Client: A phenylalanine on a strand stands out at this site, with isoleucines nearby and an acidic loop further along the chain. The protein is a DUF1840 domain-containing protein from Pseudomonadota, possibly just one domain of it.

The target sequence is: MLVRFTSSQTGEIIMFANTARILLSAIGKPCSAEGAVTRDEMLPAAANLRRAIEAEMVRMEAVAKEGSIDKPAKDEVEDSDVEADKSESEIPDQVVSLAQQAWPLIDMLERSALGDEKANIVWSAPVDF

My starting nanobody is: EVQLQASGGGFVQPGGSLRLSCAASGSISSLYMVGWFRQAPGKEREFVSAIRTRRRVKSYYADSVKGRFTISRDNSKNTVYLQMNSLRAEDTATYYCAPMNGGVFRAGPAYWGQGTQVTVSS

A model of the two together, with the target as the first chain:
Amino acid sequence: MLVRFTSSQTGEIIMFANTARILLSAIGKPCSAEGAVTRDEMLPAAANLRRAIEAEMVRMEAVAKEGSIDKPAKDEVEDSDVEADKSESEIPDQVVSLAQQAWPLIDMLERSALGDEKANIVWSAPVDF
Amino acid sequence: EVQLQASGGGFVQPGGSLRLSCAASGSISSLYMVGWFRQAPGKEREFVSAIRTRRRVKSYYADSVKGRFTISRDNSKNTVYLQMNSLRAEDTATYYCAPMNGGVFRAGPAYWGQGTQVTVSS
């Protein structure tokens, strides 16, 4: 399932619902089928995403320090698509890091905040997620 | 930045088949995925299919095309294909391919070009 984010200032980005859930939760927004980020919310939301990235980097560093021989490689091991496949019949695919997942939305938020006062970011999905 | 160009559209009868190509200006293995989207006149753009273009192949399909469409890649040719079988009138649309970089598909005229028209009519 895909979630579409649209800004009058920067255009559209489209992501999987799992990615959108992570990002909306980090900025304190519900995973509703529709919603918006108002101009006044944009810079605070971008800051929350940046803090979430830093917190994840700290956790990943702590996990690696515990001596895991299969420590997560940040950008190479992340998969931003569906994690619903629980079969585990294959090695988990490399995934996009939280930083890579969040950057396009951070860019949209920060650039839209610099736009005109009527700038708005909306998202839509087929159903709540 | 890798640019993508969709081609291979045309006129086809219901029940027919058509193969679209998405040619990249550079290596598709530098992207996470390539996706196909379509837009019919007066409708919103909708997701069709996507394929992971690095590491192990993994493919995704909208429910409306599952079992009829097959996405594939040829990284040596930097091209993604959409094989469309059992075509229906509701598959009539302009088809676009878009790169996924950084966990999103970028959408909009600056990224998707002109697309390729598919018309299914008797």

How do they meet?

Consultant: The structures and outcomes here all come from modelling, and none has been checked by experiment. Numbering runs sequentially along each chain, without an antibody scheme. The binder's CDR3 pairs with a target strand through backbone hydrogen bonds, F105 to I14 and A107 to E12. Binder M33, M100 and F105 gather around that phenylalanine, target F16. Each step is compared with the reference, the best design so far.

Client: Is a variant with F105W and P109D worth synthesizing for tighter binding?

Consultant: Likely yes; it is predicted to bind better and becomes the reference. Binder W105 keeps the backbone bond and the contact with target F16, and its larger ring also lies against I14. Position 109 has no lasting contact either way. The pose shifts, giving binder R106 a salt bridge to target D107, while framework F37 and W112 lose contacts with target L2 and I14, respectively. Broader hydrophobic coverage may help, but the mutations came together.

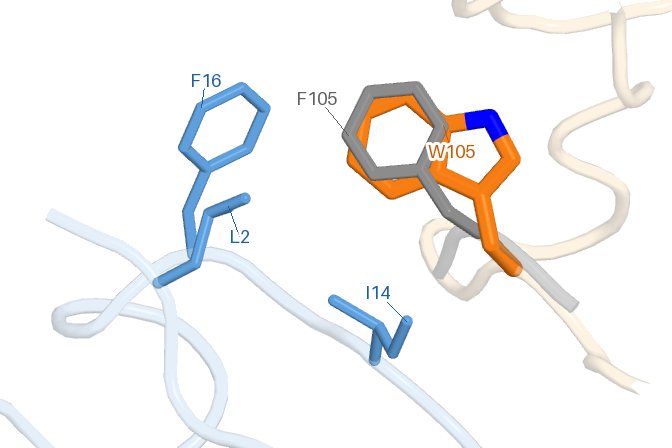
F105W beside target L2, I14 and F16, with the old side chain gray, the new one orange and target residues blue. Here and below, any dashes link polar atoms that lie close in one sampled model; some don't hold up in repeat predictions, and the text doesn't count them.

Client: Do R56G and R106V make a better binder?

Consultant: No, the two designs are predicted to be on par, so the reference stays. Binder position 56 makes no regular contact as either residue. V106 gives up the salt bridge to target D107 but rests against I13 and P104, perhaps an even trade.

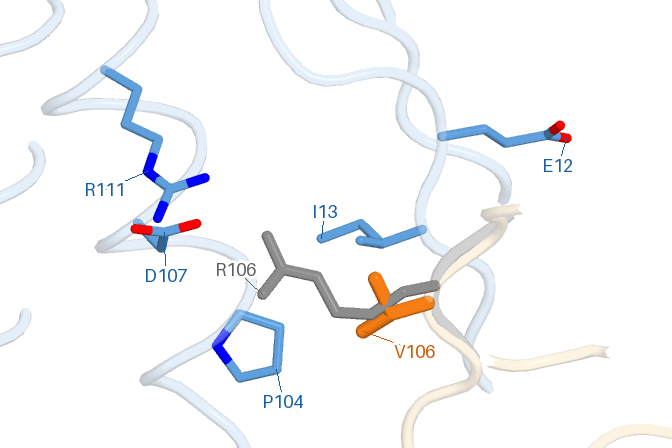
R106V with target E12, I13, P104, D107 and R111.

Client: Should I expect W105F with R106V to boost binding?

Consultant: No, expect a steep decline. The model finds no reliable pose, so there are no new contacts to read. R106V was tolerated alongside tryptophan, which suggests the larger ring at binder position 105 matters. The starting design did dock with F105, though, so losing both tryptophan and arginine may be the problem.

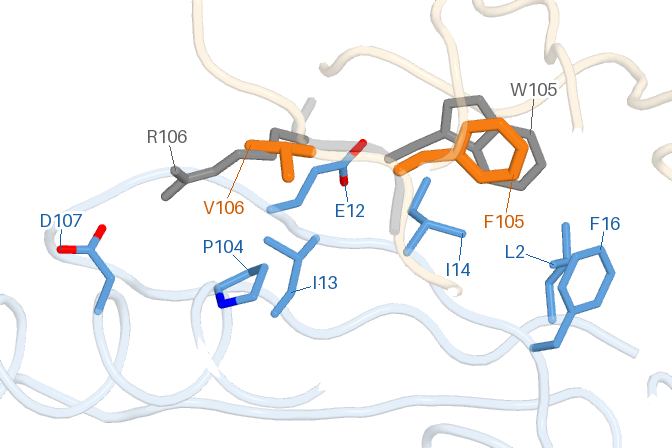
W105F and R106V with target L2, E12, I13, I14, F16, P104 and D107.

Client: Would M33A with A107L be worth making?

Consultant: Probably; predicted binding improves, and both carry forward. Binder A33 still touches target F16. L107 keeps the backbone bond to target E12 and reaches I14, which alanine misses in the reference. As the pose shifts, binder R106 meets target I13 and F37 leaves I14. Leucine plausibly covers that hydrophobic strand residue better, though M33A may contribute.

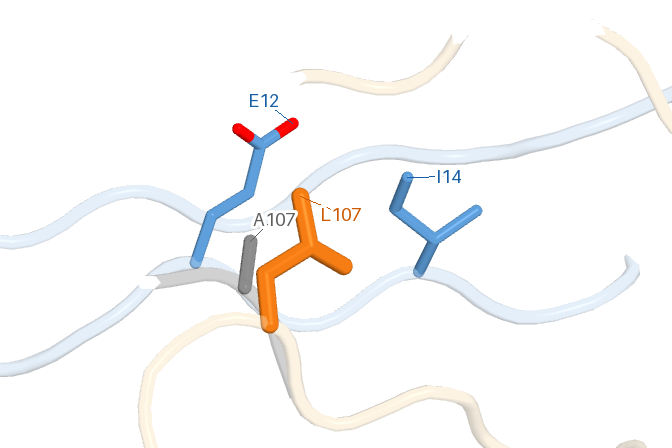
A107L beside target E12 and I14.

Client: Is the version with G103T and V104L the better binder?

Consultant: No, it is predicted to be far poorer, with no dependable pose. In the reference, binder G103 skims target I14, M15, F16, T19 and V96, while V104 sits against I13, M15 and P104. Both mutations add bulk, so crowding is a reasonable guess, with either or both responsible.

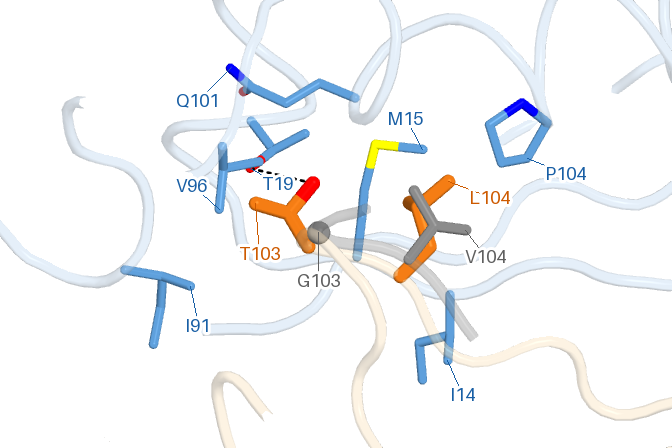
G103T and V104L among target I14, M15, T19, I91, V96, Q101 and P104.

Client: Should S30G and Y32F boost binding?

Consultant: No, expect essentially no change. Neither CDR1 residue holds a consistent contact in the reference. Binder G30 now brushes target Q94, and F32 settles against V77 and V96. Those valines suit a phenyl ring, yet the added contacts bring no predicted advantage.

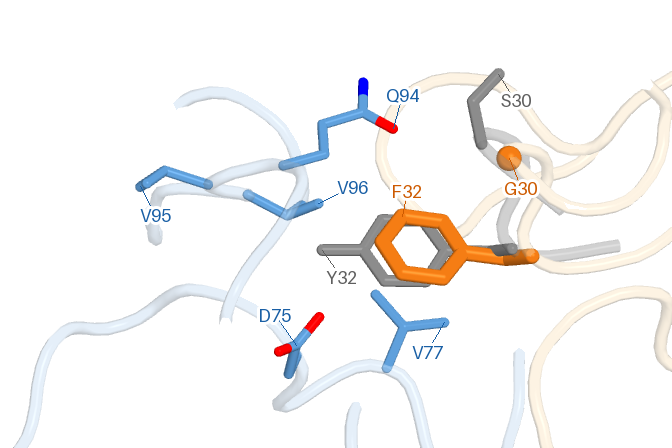
S30G and Y32F near target D75, V77, Q94, V95 and V96.

Client: Are G103S and L107F worth synthesizing together?

Consultant: No, the prediction is much weaker binding. Binder S103 presses against target Q101, while F107 keeps the backbone bond and I14 contact but stops packing against E12. The pose moves: binder F37 regains I14, and R45 gains a backbone hydrogen bond with target R4 and a salt bridge with E12. Those gains leave the decline unexplained. Both variants replacing G103 fare badly, hinting that glycine's size or flexibility matters, but each has a second mutation.

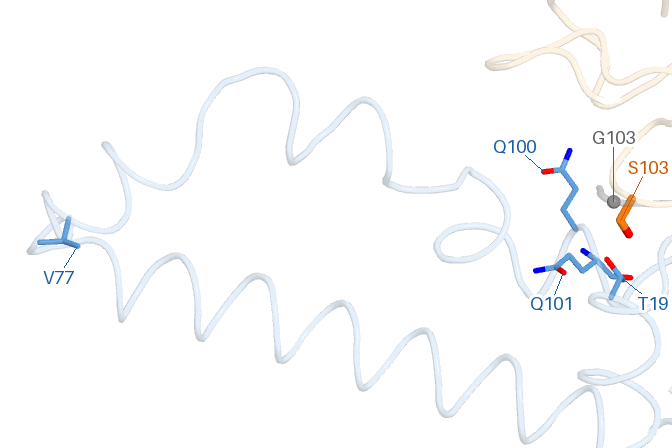
G103S with target T19, V77, Q100 and Q101.

Client: Does R56G alone give a better binder?

Consultant: No, the predictions are on par. Binder R56 only grazes target E88, and glycine only grazes E83, D85 and E88. In this pose the arginine seems to gain little from the nearby acids.

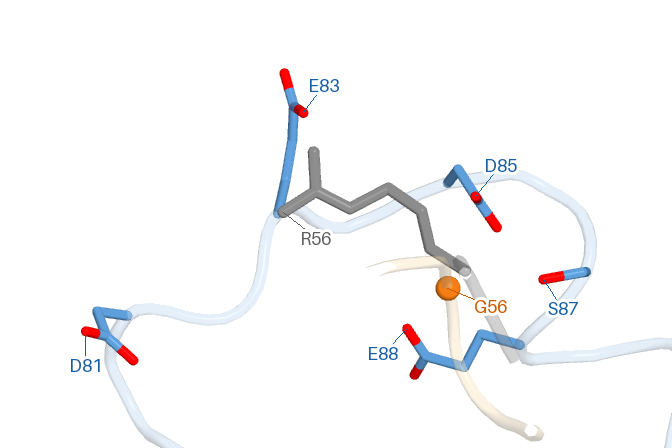
R56G near target D81, E83, D85, S87 and E88.

Client: Can I expect a boost from V57N and G108D?

Consultant: Yes, a boost is predicted, and this becomes the reference. Binder position 57 stays clear of the target. G108 only brushed target G11 and E12, whereas D108 nestles against G11 and hydrogen-bonds to its backbone. Binder V104 loses its contact with target I13. A short polar side chain suits exposed loop backbone, so D108 is the likelier contributor, though it is not isolated.

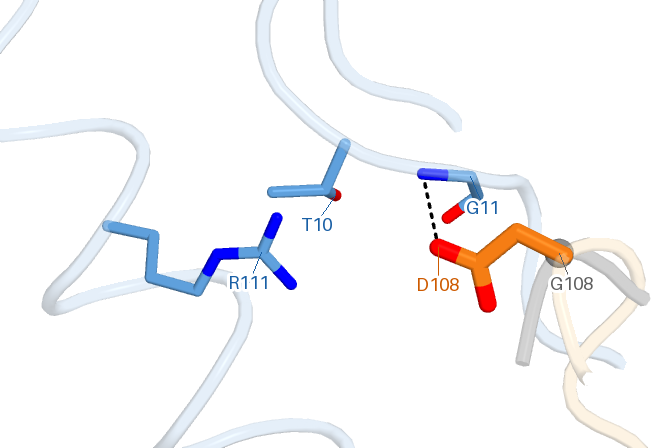
G108D beside target T10, G11 and R111.

Client: Is a variant with Y32V and R106I worth making?

Consultant: No, it probably binds worse, according to the model. Binder position 32 trades target Q94 for F16. I106 keeps the contacts with target I13 and P104, but loses the salt bridge to D107 along with the proximity to like-charged R111. Since valine was tolerated at 106 earlier, losing the ring at 32 may matter, but this step cannot separate the two.

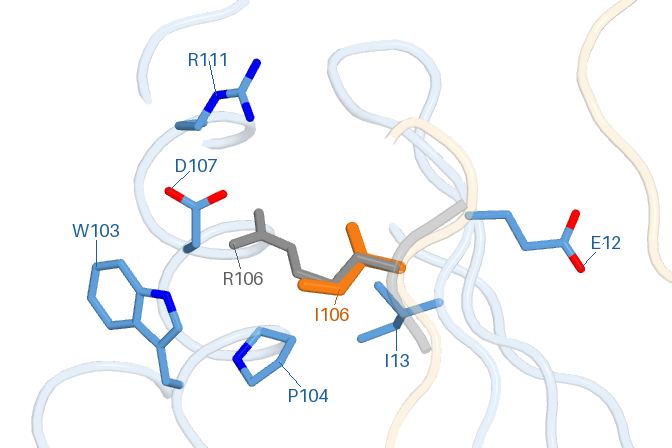
R106I with target E12, I13, W103, P104, D107 and R111.

Client: Do R56W and K58E make the better binder?

Consultant: No, they come out about level in the prediction. Binder position 56 goes from no stable contact to a glancing one with target D81, and position 58 swaps a faint touch on target E90 for one on M1. Both look peripheral here, which could explain why even a charge reversal is tolerated.

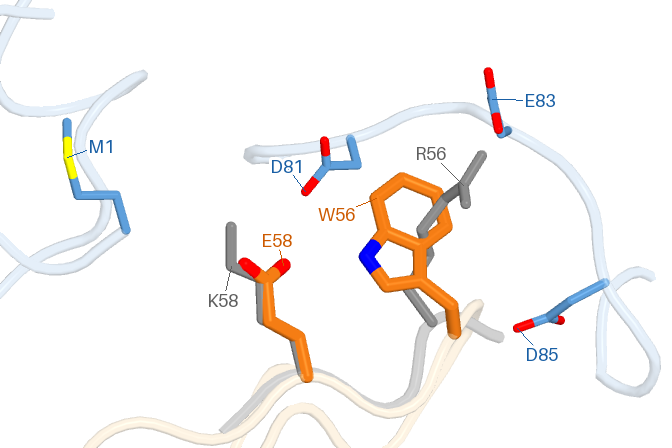
R56W and K58E near target M1, D81, E83 and D85, with the old binder laid onto the new pose.

Client: Should K58R with L107I boost binding?

Consultant: No, expect a large decline. Binder position 58 remains marginal, brushing target V82 instead of E90. I107 keeps leucine's backbone bond to target E12 and its contacts with E12 and I14, so the contacts don't explain the drop. Isoleucine branches closer to the backbone and might fit less comfortably, but K58R cannot be excluded.

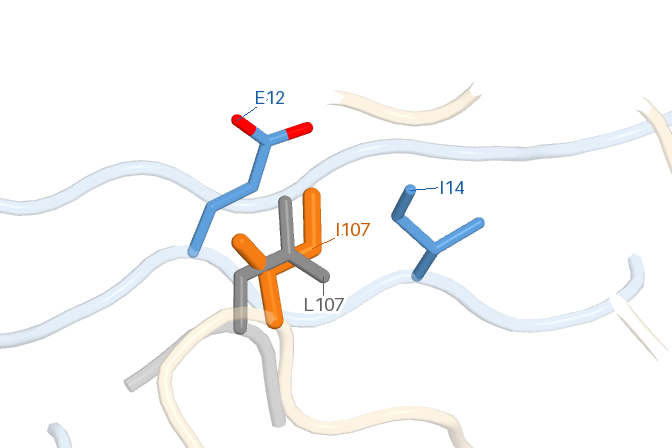
L107I beside target E12 and I14.

Client: Is R52Q worth synthesizing?

Consultant: Likely yes; it is predicted to bind more tightly and becomes the reference. Binder R52 lay against target F16 and E90. Glutamine keeps F16, trades E90 for D79 and hydrogen-bonds to the D79 backbone. Binder S30 gains a backbone hydrogen bond with target Q94, and Y32 and R54 now lean on E78, although R54 no longer packs against D93. This single mutation earns the credit, perhaps because a shorter, neutral side chain lets the acidic loop settle beside F16.

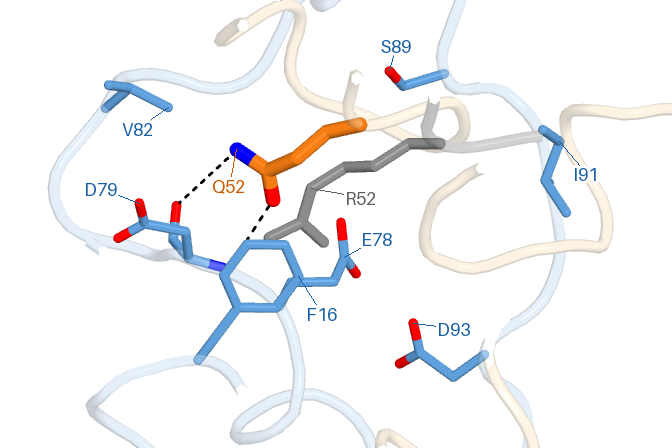
R52Q among target F16, E78, D79, V82, S89, I91 and D93.

Client: Is the L107H version a better binder?

Consultant: No, it is predicted to be far poorer. Histidine retains leucine's contacts with target E12 and I14 and even adds a hydrogen bond to E12. But the pose shifts, and binder S30 loses target Q94 while Y32 loses V77 and E78. With the phenylalanine and isoleucine variants, this suggests that leucine's particular shape matters, since hydrophobicity alone does not seem enough.

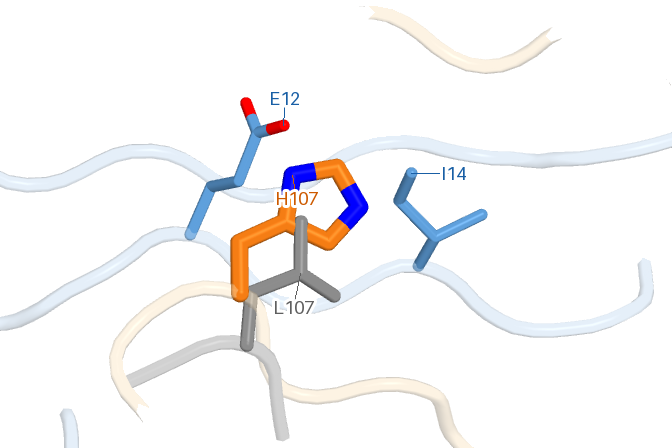
L107H beside target E12 and I14.

Client: Should I expect S30P and R54G to boost binding?

Consultant: No, expect a decline. Binder P30 loses the hydrogen bond with target Q94, and G54 loses the salt bridges to E78 and D93. The pose shifts, also costing binder Y32 its contact with E78, Q52 its bond to D79 and R55 its salt bridge to D75. The hold on the target's acidic stretch appears to loosen, though either mutation could contribute.

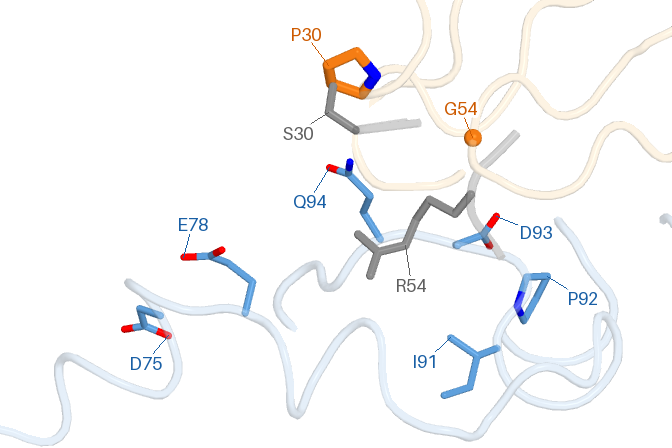
S30P and R54G with target D75, E78, I91, P92, D93 and Q94.

Client: Which design comes out best overall?

Consultant: The reference established by R52Q, which also carries M33A, V57N, F105W, A107L, G108D and P109D. It is predicted to bind far better than the start, with a confidently modelled interface.

Its sequence is: EVQLQASGGGFVQPGGSLRLSCAASGSISSLYAVGWFRQAPGKEREFVSAIQTRRRNKSYYADSVKGRFTISRDNSKNTVYLQMNSLRAEDTATYYCAPMNGGVWRLDDAYWGQGTQVTVSS

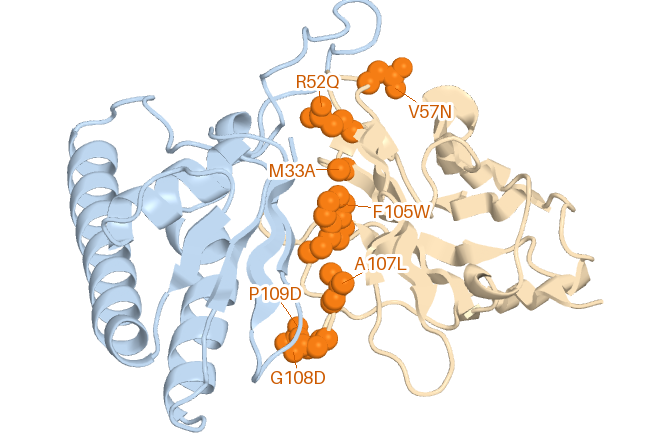
The final complex, with the target pale blue, the binder pale orange and side chains that differ from the start as orange spheres.

Client: What does this target want from a binder?

Consultant: The predictions favor a CDR3 paired with the backbone of target E12 and I14, with tryptophan at binder position 105 and leucine at 107 covering I14. They favor keeping G103 and V104 compact, and a short polar residue, D108, against target G11. Binder R106 pairs with target D107, although valine was tolerated there.

Around target F16, they favor binder A33, M100, Y60 and a neutral Q52, the last two also hydrogen-bonding to target D79. Binder S30 and an aromatic residue at 32 engage target Q94, V77 and V96. Positive side chains at binder 54, 55 and 56 meet the acidic stretch, including target E78. Position 56 tolerated substitution only in trials before R52Q, so it may no longer be free to vary.

The predictions argue against histidine at binder 107 and, less directly, against phenylalanine or isoleucine there, added bulk at 103 and 104, shrinking W105, or replacing S30 and R54 together. An extra contact is not enough to expect tighter binding, especially if the pose shifts and others are lost.